# Reading a minibinder's interface with UreF, side chain by side chain

The starting design was a 92-residue helical minibinder set against the urease accessory protein UreF from Rhodobacterales. All structures and binding outcomes described here were computed, and none was measured.

Target sequence: MRTDSDLLILAQWFSPSYPLGSFAYSHGLETAIAAGRIDDADSLLAWLQDVLAHGTGLNDCILIRAAHACDDAAAAIGVDARARAFASSAERLAETLVQGGAFARTTAAIWGGTLPELTHPVAVGYAAGRMSLPLELTAQMYLQAFAGNLVSAAVRLVPLGQTEGQACLAALGPLVAQVVEKSRDMDLDDLASSAFLSDVAAMRHETLEHRIFRS

Starting binder: MEVLRNMQAELARSVRENRHQFTEEEFENFMRRLDDIHAEIMEALAIGDPEHMEAVDKELMARKYEVYKEVKDAQAKYYERKYREDLGGGSS

Folding the sequences together gives this model.
């Protein structure tokens, strides 16, 4: 077993320098900042906690686990079809496909094999499974990088110092572990109910603010 | 009831915008069921009885969830077919 090698591979995959081919989707961060919902470290932390625990973070963990268990590309494509159906928006779907494609091309070029065109979490999970990388560590490092990317974007848009941003990220560590642990008991069937409940909660928030629907 | 109304409208819009992902039978089925939910929402609002509206809201939310699941399943089938068509075009 090459645990140190596994850690270095995963650290490389989730490094900011790993080519993902597109700008990071902000998951509503820019909108929340513009609306005044995020204006300091505490409000940023609260927002990040929701995205990780009740949104994209949890769903991506479910997808990583399902993809890691896939024996072949056909199975991974089946997992990915559900990932695409449950993408929160056309913008998110487009971004995660660009990221997943870039990930797959770079990873195959370095470590060999053939990876189909997949959304980012599915591509990561499948590649990790094919390379016998630890599932739990893969999911944890994915979520940590996910949160780190959002914190990095937030520091450019909110009057936060770099240290305050890192403090937010450090404070998320226990939650990252909790989300990964929670996803252990979940599968693709849970993705529908998780996504639906997230939509209900988001709609309740908008309704309580008496927002006018524009559709 | 307001949450349900808004969620029904968003799902209906999504189904219409993504019509190409569904067979004609699927699209007609989803739209019929969503239109029925909308009509029942409007009827409950017109009656205005709080206990009736609470019971209707719970029932219709469950029905809306079932439509949501079926829409997502159909979309997943679409994406899987599209991927296989791209591979089949290269292999035939």
């Amino acid at each position: 077993m090459r645990t140190d090698s596994d850690l270095l591979i995963l650290a490389q995959w989730f490094s900011p320098s790993y080519p993902l081919g597109s700008f990071a989707y902000s998951h509503g961060l820019e909108t929340a900042i513009a609306a005044g919902r995020i204006d300091d470290a505490d409000s940023l932390l609260a927002w990040l906690q929701d995205v990780l625990a009740h949104g994209t973070g949890l769903n991506d963990c479910i997808l990583i686990r399902a993809a890691h268990a896939c024996d072949d590309a056909a199975a991974a494509i089946g997992v990915d079809a559900r990932a695409r159906a449950f993408a929160s928006s056309a913008e998110r779907l487009a971004e995660t496909l660009v990221q997943g494609g870039a990930f797959a091309r770079t990873t195959a070029a370095i470590w060999g094999g053939t990876l189909p065109e997949l959304t980012h979490p599915v591509a990561v999970g499948y590649a990790a499974g094919r390379m016998s990388l630890p599932l739990e560590l893969t999911a944890q490092m994915y979520l940590q990088a996910f949160a780190g990317n959002l914190v990095s974007a937030a520091v450019r848009l909110v009057p936060l110092g770099q240290t305050e941003g890192q403090a937010c990220l450090a404070a998320l560590g226990p939650l990252v572990a909790q989300v990964v642990e929670k996803s252990r008991d979940m599968d693709l069937d849970d993705l529908a109910s998780s996504a639906f409940l997230s939509d209900v909660a988001a709609m309740r928030h908008e309704t309580l603010e008496h927002r006018i629907f524009r559709s | 009831m307001e949450v349900l109304r808004n969620m029904q409208a968003e799902l209906a819009r999504s189904v219409r915008e993504n019509r190409h992902q569904f067979t004609e039978e699927e699209f007609e089925n989803f739209m019929r069921r969503l239109d029925d939910i909308h009509a029942e929402i409007m009827e409950a609002l017109a009656i205005g009885d709080p206990e009736h509206m609470e019971a209707v809201d719970k029932e219709l939310m469950a029905r809306k969830y079932e439509v949501y699941k079926e829409v997502k399943d159909a979309q997943a089938k679409y994406y899987e077919r599209k991927y296989r068509e791209d591979l089949g075009g290269g292999s035939s």

The binder used two helices. On helix 1, Glu2, Val3, Asn6 and Met7 met the target helix running from Phe196 to Thr207. On helix 3, Met61, Lys64, Tyr65 and Tyr68 gathered around target Phe196. Further along, binder residues Lys72 to Tyr83 lay against a second target helix, from Ile77 to Phe86, with binder Asp73 forming a salt bridge to target Arg82.

Each mutant was made from the running best, initially this design, and compared with it. All mutations were in the binder.

## 1. Tyr83 to Arg

With Tyr83 to Arg, predicted binding suffered badly. The tyrosine had rested against target Ile77 and Pro116, whereas the mutant could not be placed reliably on the target. A flexible, charged side chain was probably a poor substitute for a ring on this nonpolar patch. Tyr83 stayed.

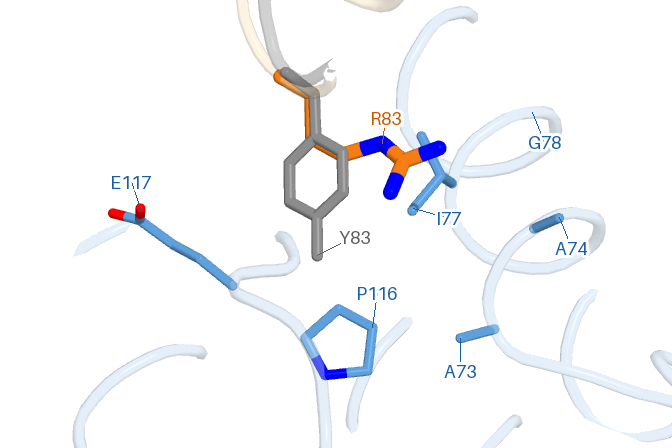
Tyr83 to Arg overlaid on the earlier pose, with the old side chain gray, the new one orange, and target residues including Ile77, Pro116 and Glu117 blue. Dashes in these pictures mark polar contacts in a single prediction; the description keeps to bonds found in a majority of the models.

## 2. Tyr65 to Ser

Modelled binding under Tyr65 to Ser was impaired. Tyrosine had contacted target Ser193 and Phe196 and hydrogen-bonded to the Ser193 backbone; serine kept only the Phe196 contact. Although both carry a hydroxyl, serine was presumably too short to reach the same partner. Other contacts came and went elsewhere, and the mutation was dropped.

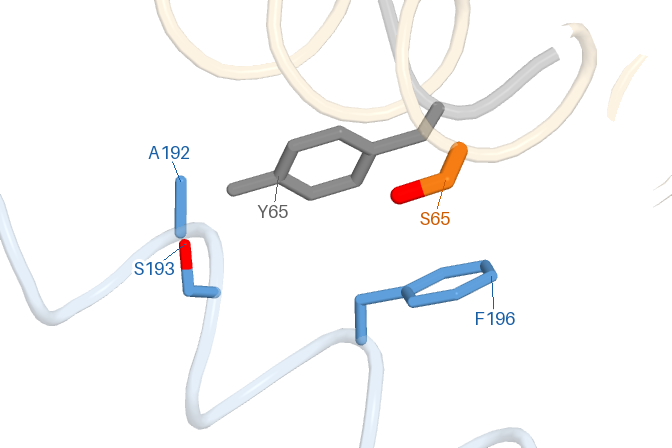
Tyr65 to Ser beside target Ala192, Ser193 and Phe196.

## 3. Asp73 to Asn

Asp73 to Asn left the binder about as potent as the running best in the prediction. The salt bridge to target Arg82 gave way to a glancing contact. That charge pair apparently contributed little, as is common where water competes for both partners. Asp73 was retained.

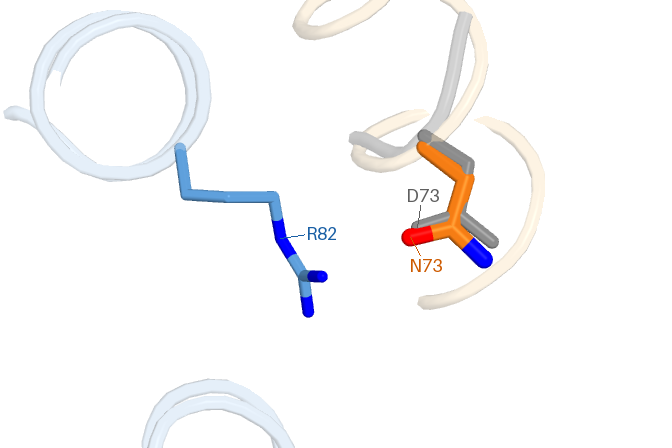
Asp73 to Asn beside target Arg82.

## 4. Val3 to Ile

The short version for Val3 to Ile was no real change in expected binding. Both side chains lay against target Met203 and Arg204, so the extra carbon seemed to find nothing new to cover. The starting design remained the running best.

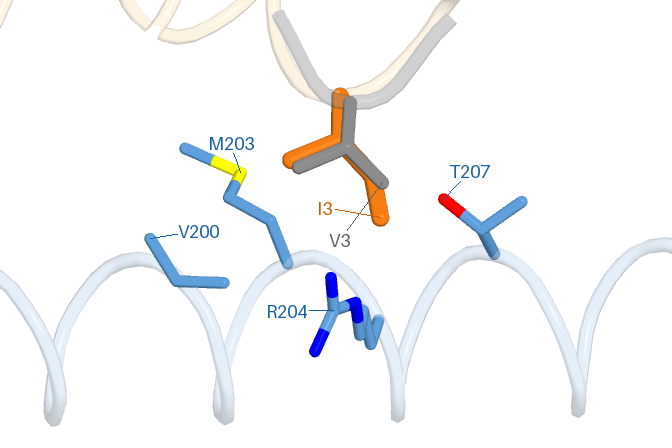
Val3 to Ile with target Val200, Met203, Arg204 and Thr207.

## 5. Asn6 to Gly and Tyr68 to Phe

Swapped into the running best, Asn6 to Gly and Tyr68 to Phe boosted predicted binding. Glycine gave up most of the contact with target Met203. Phe68 kept target Phe86 and Phe196 and added Ala192 and Ala195, suggesting that the ring settled better among nonpolar neighbours without its hydroxyl. Elsewhere, binder Tyr79 reached target Leu93, while binder Lys72 lost its packing against target Ala85. Neither mutation was tested alone, and both were carried forward.

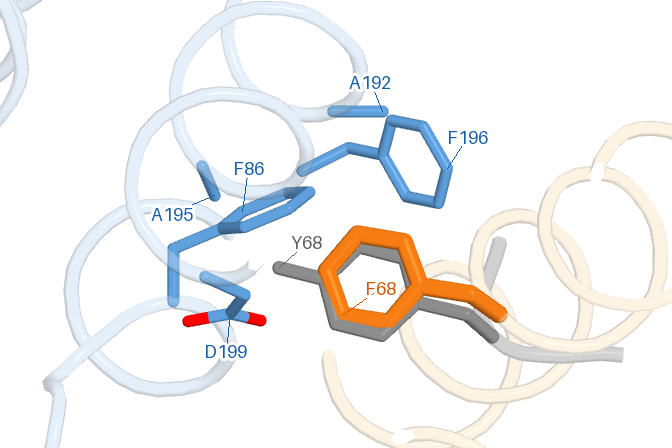
Tyr68 to Phe among target Phe86, Ala192, Ala195 and Phe196.

## 6. Tyr65 to Thr and Gln75 to Ile

With Tyr65 to Thr and Gln75 to Ile, computed binding suffered greatly. Threonine only grazed target Phe196, losing tyrosine's contacts with Ala192 and Ser193, including the backbone hydrogen bond. Ile75 met target Ala85 as glutamine had. Given the earlier serine result, position 65 was the likelier cause, though contacts also slipped elsewhere. Neither mutation was kept.

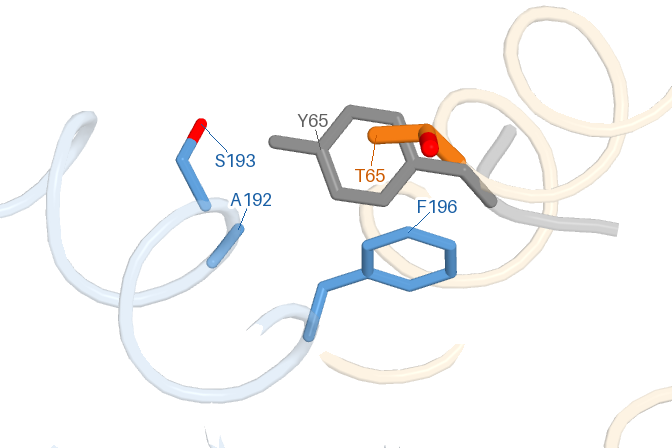
Tyr65 to Thr with target Ala192, Ser193 and Phe196.

## 7. Met7 to Phe and Tyr65 to Asn

Binding under Met7 to Phe and Tyr65 to Asn was predicted to be impaired. Flexible methionine had spanned target Phe196, Asp199, Val200 and Met203, but the rigid ring reached only Phe196. Asn65 made no lasting contact in tyrosine's place. Either loss could have explained the decline, and the pair was discarded.

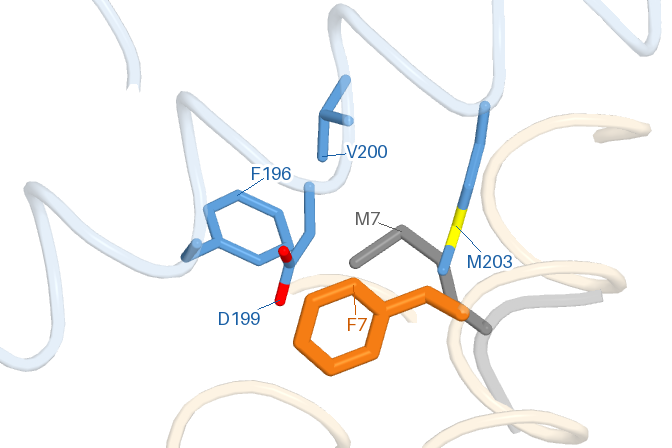
Met7 to Phe facing target Phe196, Asp199, Val200 and Met203.

## 8. Gly6 to Ile and Lys72 to Val

Gly6 to Ile and Lys72 to Val rendered the modelled binder far less potent. Gly6 had only brushed target Met203, while Lys72 had lain against target Phe86 and hydrogen-bonded to the Ala85 backbone. Valine's side chain cannot make that bond, but with no trustworthy placement of the mutant, the cause stayed uncertain. The running best stood.

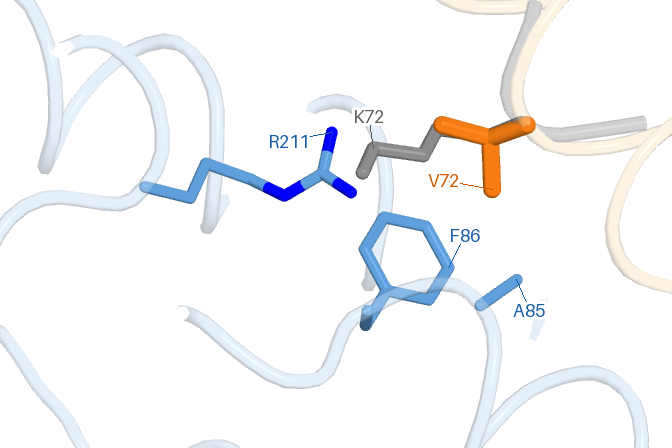
Lys72 to Val with target Ala85, Phe86 and Arg211.

## 9. Glu10 to Lys and Arg84 to Tyr

In short, Glu10 to Lys with Arg84 to Tyr gave better expected binding. Glu10 had sat near the similarly negative target Glu206; lysine kept its contact with target Met203 and formed a salt bridge to Asp199. Binder Arg84 had scarcely reached target Ala74, whereas tyrosine settled against target Ile77. Neighbouring binder Tyr83 also gained packing against target Glu117. Better charge matching, added nonpolar contact or both may have helped, and both mutations were carried forward.

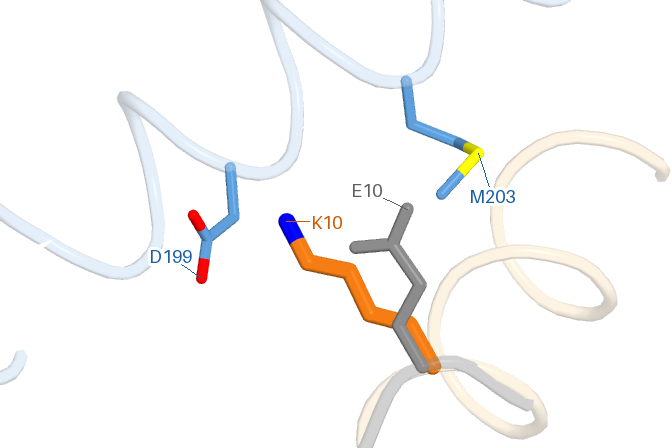
Glu10 to Lys beside target Asp199 and Met203.

## 10. Met61 to Arg and Tyr83 to Asn

Introduced into the running best, Met61 to Arg and Tyr83 to Asn severely impaired predicted binding. Arginine traded methionine's contact with target Phe196 for a position near target Arg204, where like charges probably repelled. Asn83 still met target Ile77 but lost tyrosine's packing and backbone hydrogen bond at Glu117. Both changes were plausibly harmful, and neither was kept.

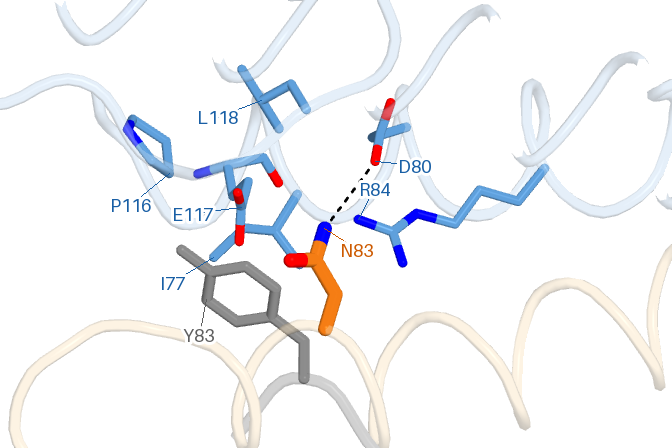
Tyr83 to Asn near target Ile77, Pro116, Glu117 and Leu118.

## 11. Met7 to Glu and Tyr83 to Trp

For Met7 to Glu with Tyr83 to Trp, computed binding suffered. Glu7 lost methionine's contact with target Phe196 and brought a negative charge beside target Asp199. Trp83 preserved the contact with target Ile77 and the hydrogen bond to the Glu117 backbone, and also touched Pro116. Position 7 therefore looked the more likely culprit. The pair was set aside.

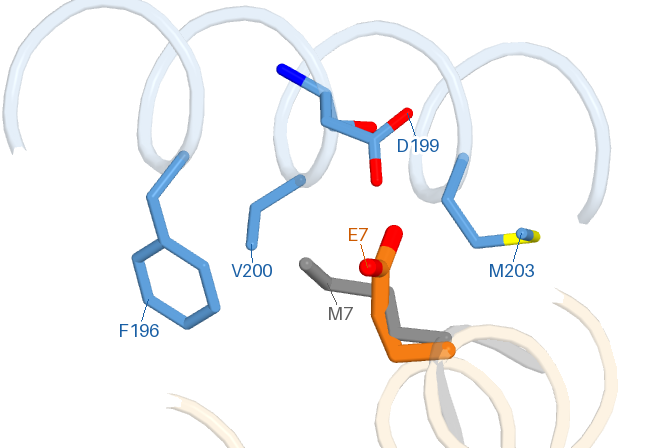
Met7 to Glu with target Phe196, Asp199, Val200 and Met203.

## 12. Phe68 to Met and Tyr84 to Met

Modelled binding under Phe68 to Met and Tyr84 to Met was impaired. Met68 held target Ala192 and Phe196 but let go of Phe86 and Ala195. Met84 lost target Ile77 and found no stable replacement. Removing both rings may have cost too much nonpolar coverage, and the running best was unchanged.

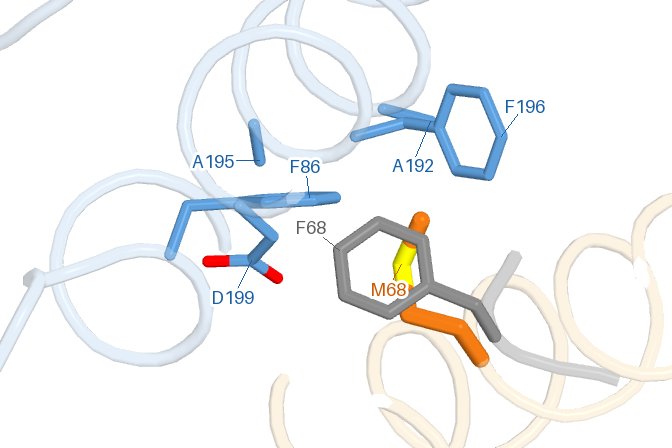
Phe68 to Met among target Phe86, Ala192, Ala195 and Phe196.

## 13. Phe68 to Met and Tyr83 to Phe

Phe68 to Met and Tyr83 to Phe left predicted potency about equal to that of the running best. Met68 shed the same contacts as before. Phe83 kept target Ile77 and exchanged Glu117, hydrogen bond included, for Leu118, so a ring seemed to matter more here than a hydroxyl. The comparison also pointed to the loss of Tyr84 in the previous mutant's decline, unless Phe83 was offsetting a cost of Met68. Neither mutation was adopted.

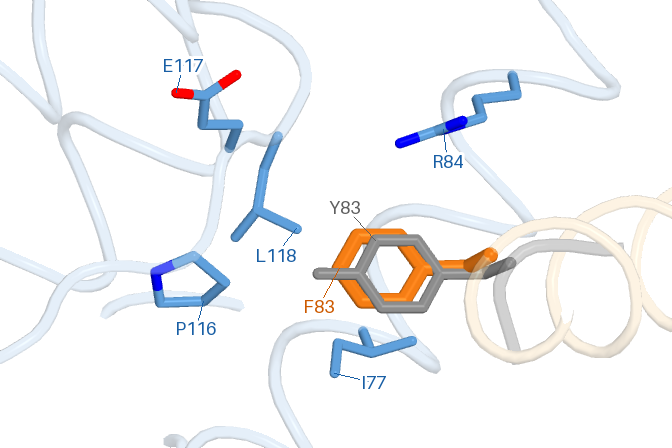
Tyr83 to Phe near target Ile77, Pro116, Glu117 and Leu118.

## 14. Gln75 to Arg and Tyr79 to Leu

The short version for Gln75 to Arg with Tyr79 to Leu was much worse expected binding. Gln75 had touched target Ala85, and Tyr79 had covered target Ala81, Arg84, Ala85 and Leu93. No dependable bound arrangement emerged for the mutant. Losing the broad ring or adding positive charge near the target's arginines could have been responsible. Both mutations were rejected.

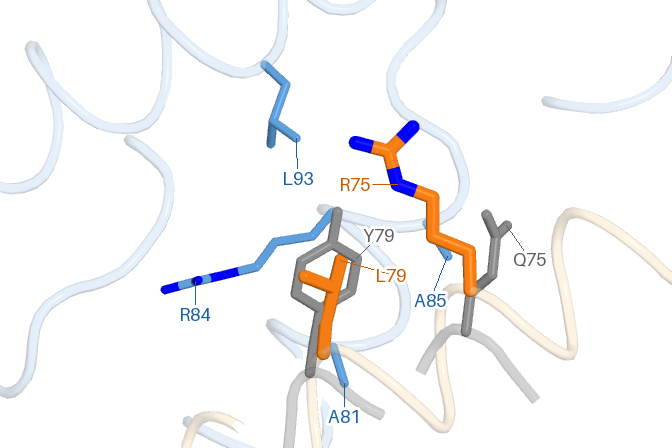
Tyr79 to Leu and Gln75 to Arg with target Ala81, Arg84, Ala85 and Leu93.

## 15. Lys64 to Leu

Swapped into the running best, Lys64 to Leu strengthened predicted binding. Both residues lay against target Phe196, so the contacts alone did not explain the gain. Leucine may have offered the ring a compact nonpolar surface without bringing a charge into the interface. This mutant became the running best.

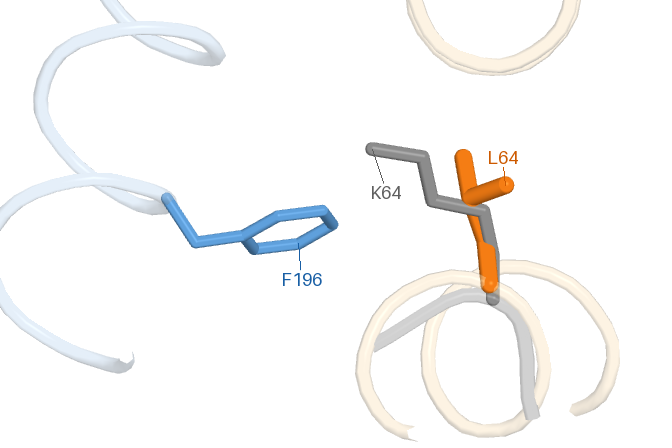
Lys64 to Leu beside target Phe196.

## 16. Glu80 to Asp

With Glu80 to Asp, computed binding was essentially unaffected. Glutamate had skimmed target Gly78 and Ala81, and aspartate skimmed these and Ile77. The position seemed peripheral, and packing lost by binder Ala76 and Tyr83 carried no evident cost. Glu80 stayed.

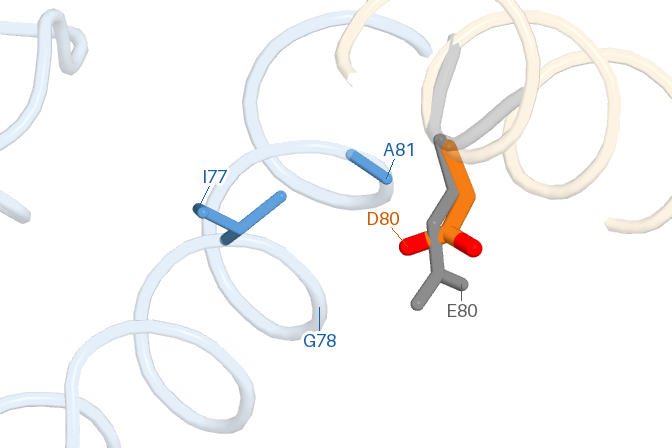
Glu80 to Asp with target Ile77, Gly78 and Ala81.

## 17. Lys10 to Tyr and Leu64 to Tyr

Binding under Lys10 to Tyr and Leu64 to Tyr was predicted to weaken. Tyr10 hydrogen-bonded to the backbone of target Ser88 but gave up the Asp199 salt bridge and the Met203 contact. Tyr64 met target Phe196 as leucine had. The exchange at position 10 was probably unfavorable, although extra bulk at 64 could also have hurt. Neither mutation was kept.

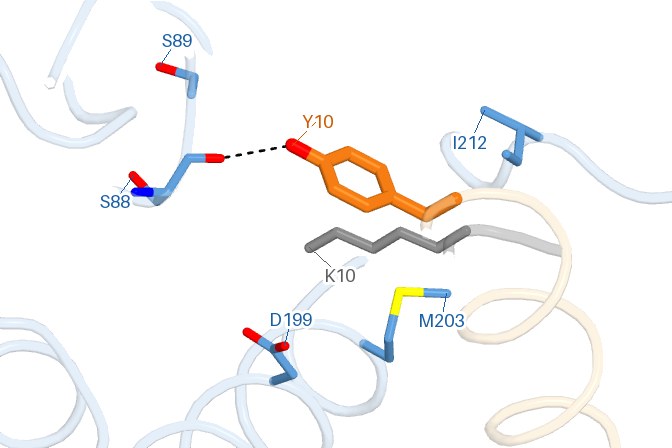
Lys10 to Tyr near target Ser88, Asp199 and Met203.

## The overall best and what UreF wants

The overall best was mutant 15, which combined Asn6 to Gly, Glu10 to Lys, Lys64 to Leu, Tyr68 to Phe and Arg84 to Tyr. Its predicted binding was far better than that of the starting design, and its interface was modelled with confidence.

Final binder: MEVLRGMQAKLARSVRENRHQFTEEEFENFMRRLDDIHAEIMEALAIGDPEHMEAVDKELMARLYEVFKEVKDAQAKYYERKYYEDLGGGSS

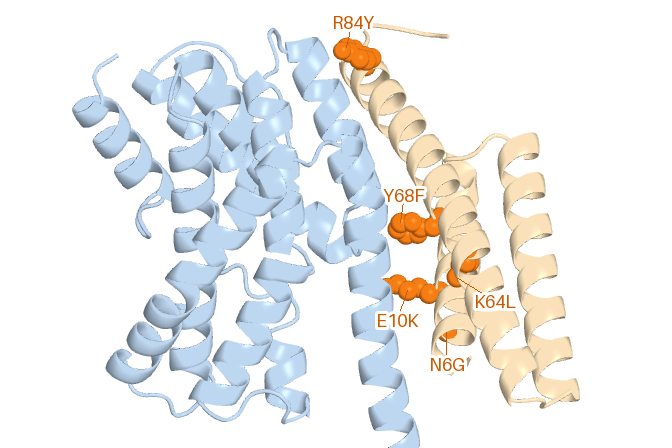
The whole final complex, with the target pale blue, the binder pale orange and the side chains that differ from the start as orange spheres.

The predictions favored a largely nonpolar collar around target Phe196, built from binder Met7, Met61, Leu64, Tyr65 and Phe68. Leucine at 64 was the only gain traced to a single mutation. At 65 they favored tyrosine, long enough to reach the target Ser193 backbone, and every mutant with a small polar residue there fared worse. Beside this collar, a positive side chain at binder position 10 appeared to suit target Asp199.

Along the other target helix, the favored designs kept binder Lys72 bonded to the target Ala85 backbone, a broad ring at binder position 79, and aromatic residues at 83 and 84 against target Ile77. Much of this evidence came from paired mutations, so individual contributions remained uncertain. Conservative changes at binder positions 3, 73 and 80 made little difference.

The predictions argued against shortening binder Tyr65, Lys72 or Tyr79, replacing the ring at 83 with a charged or small polar group, and placing like charges beside target Asp199 or Arg204.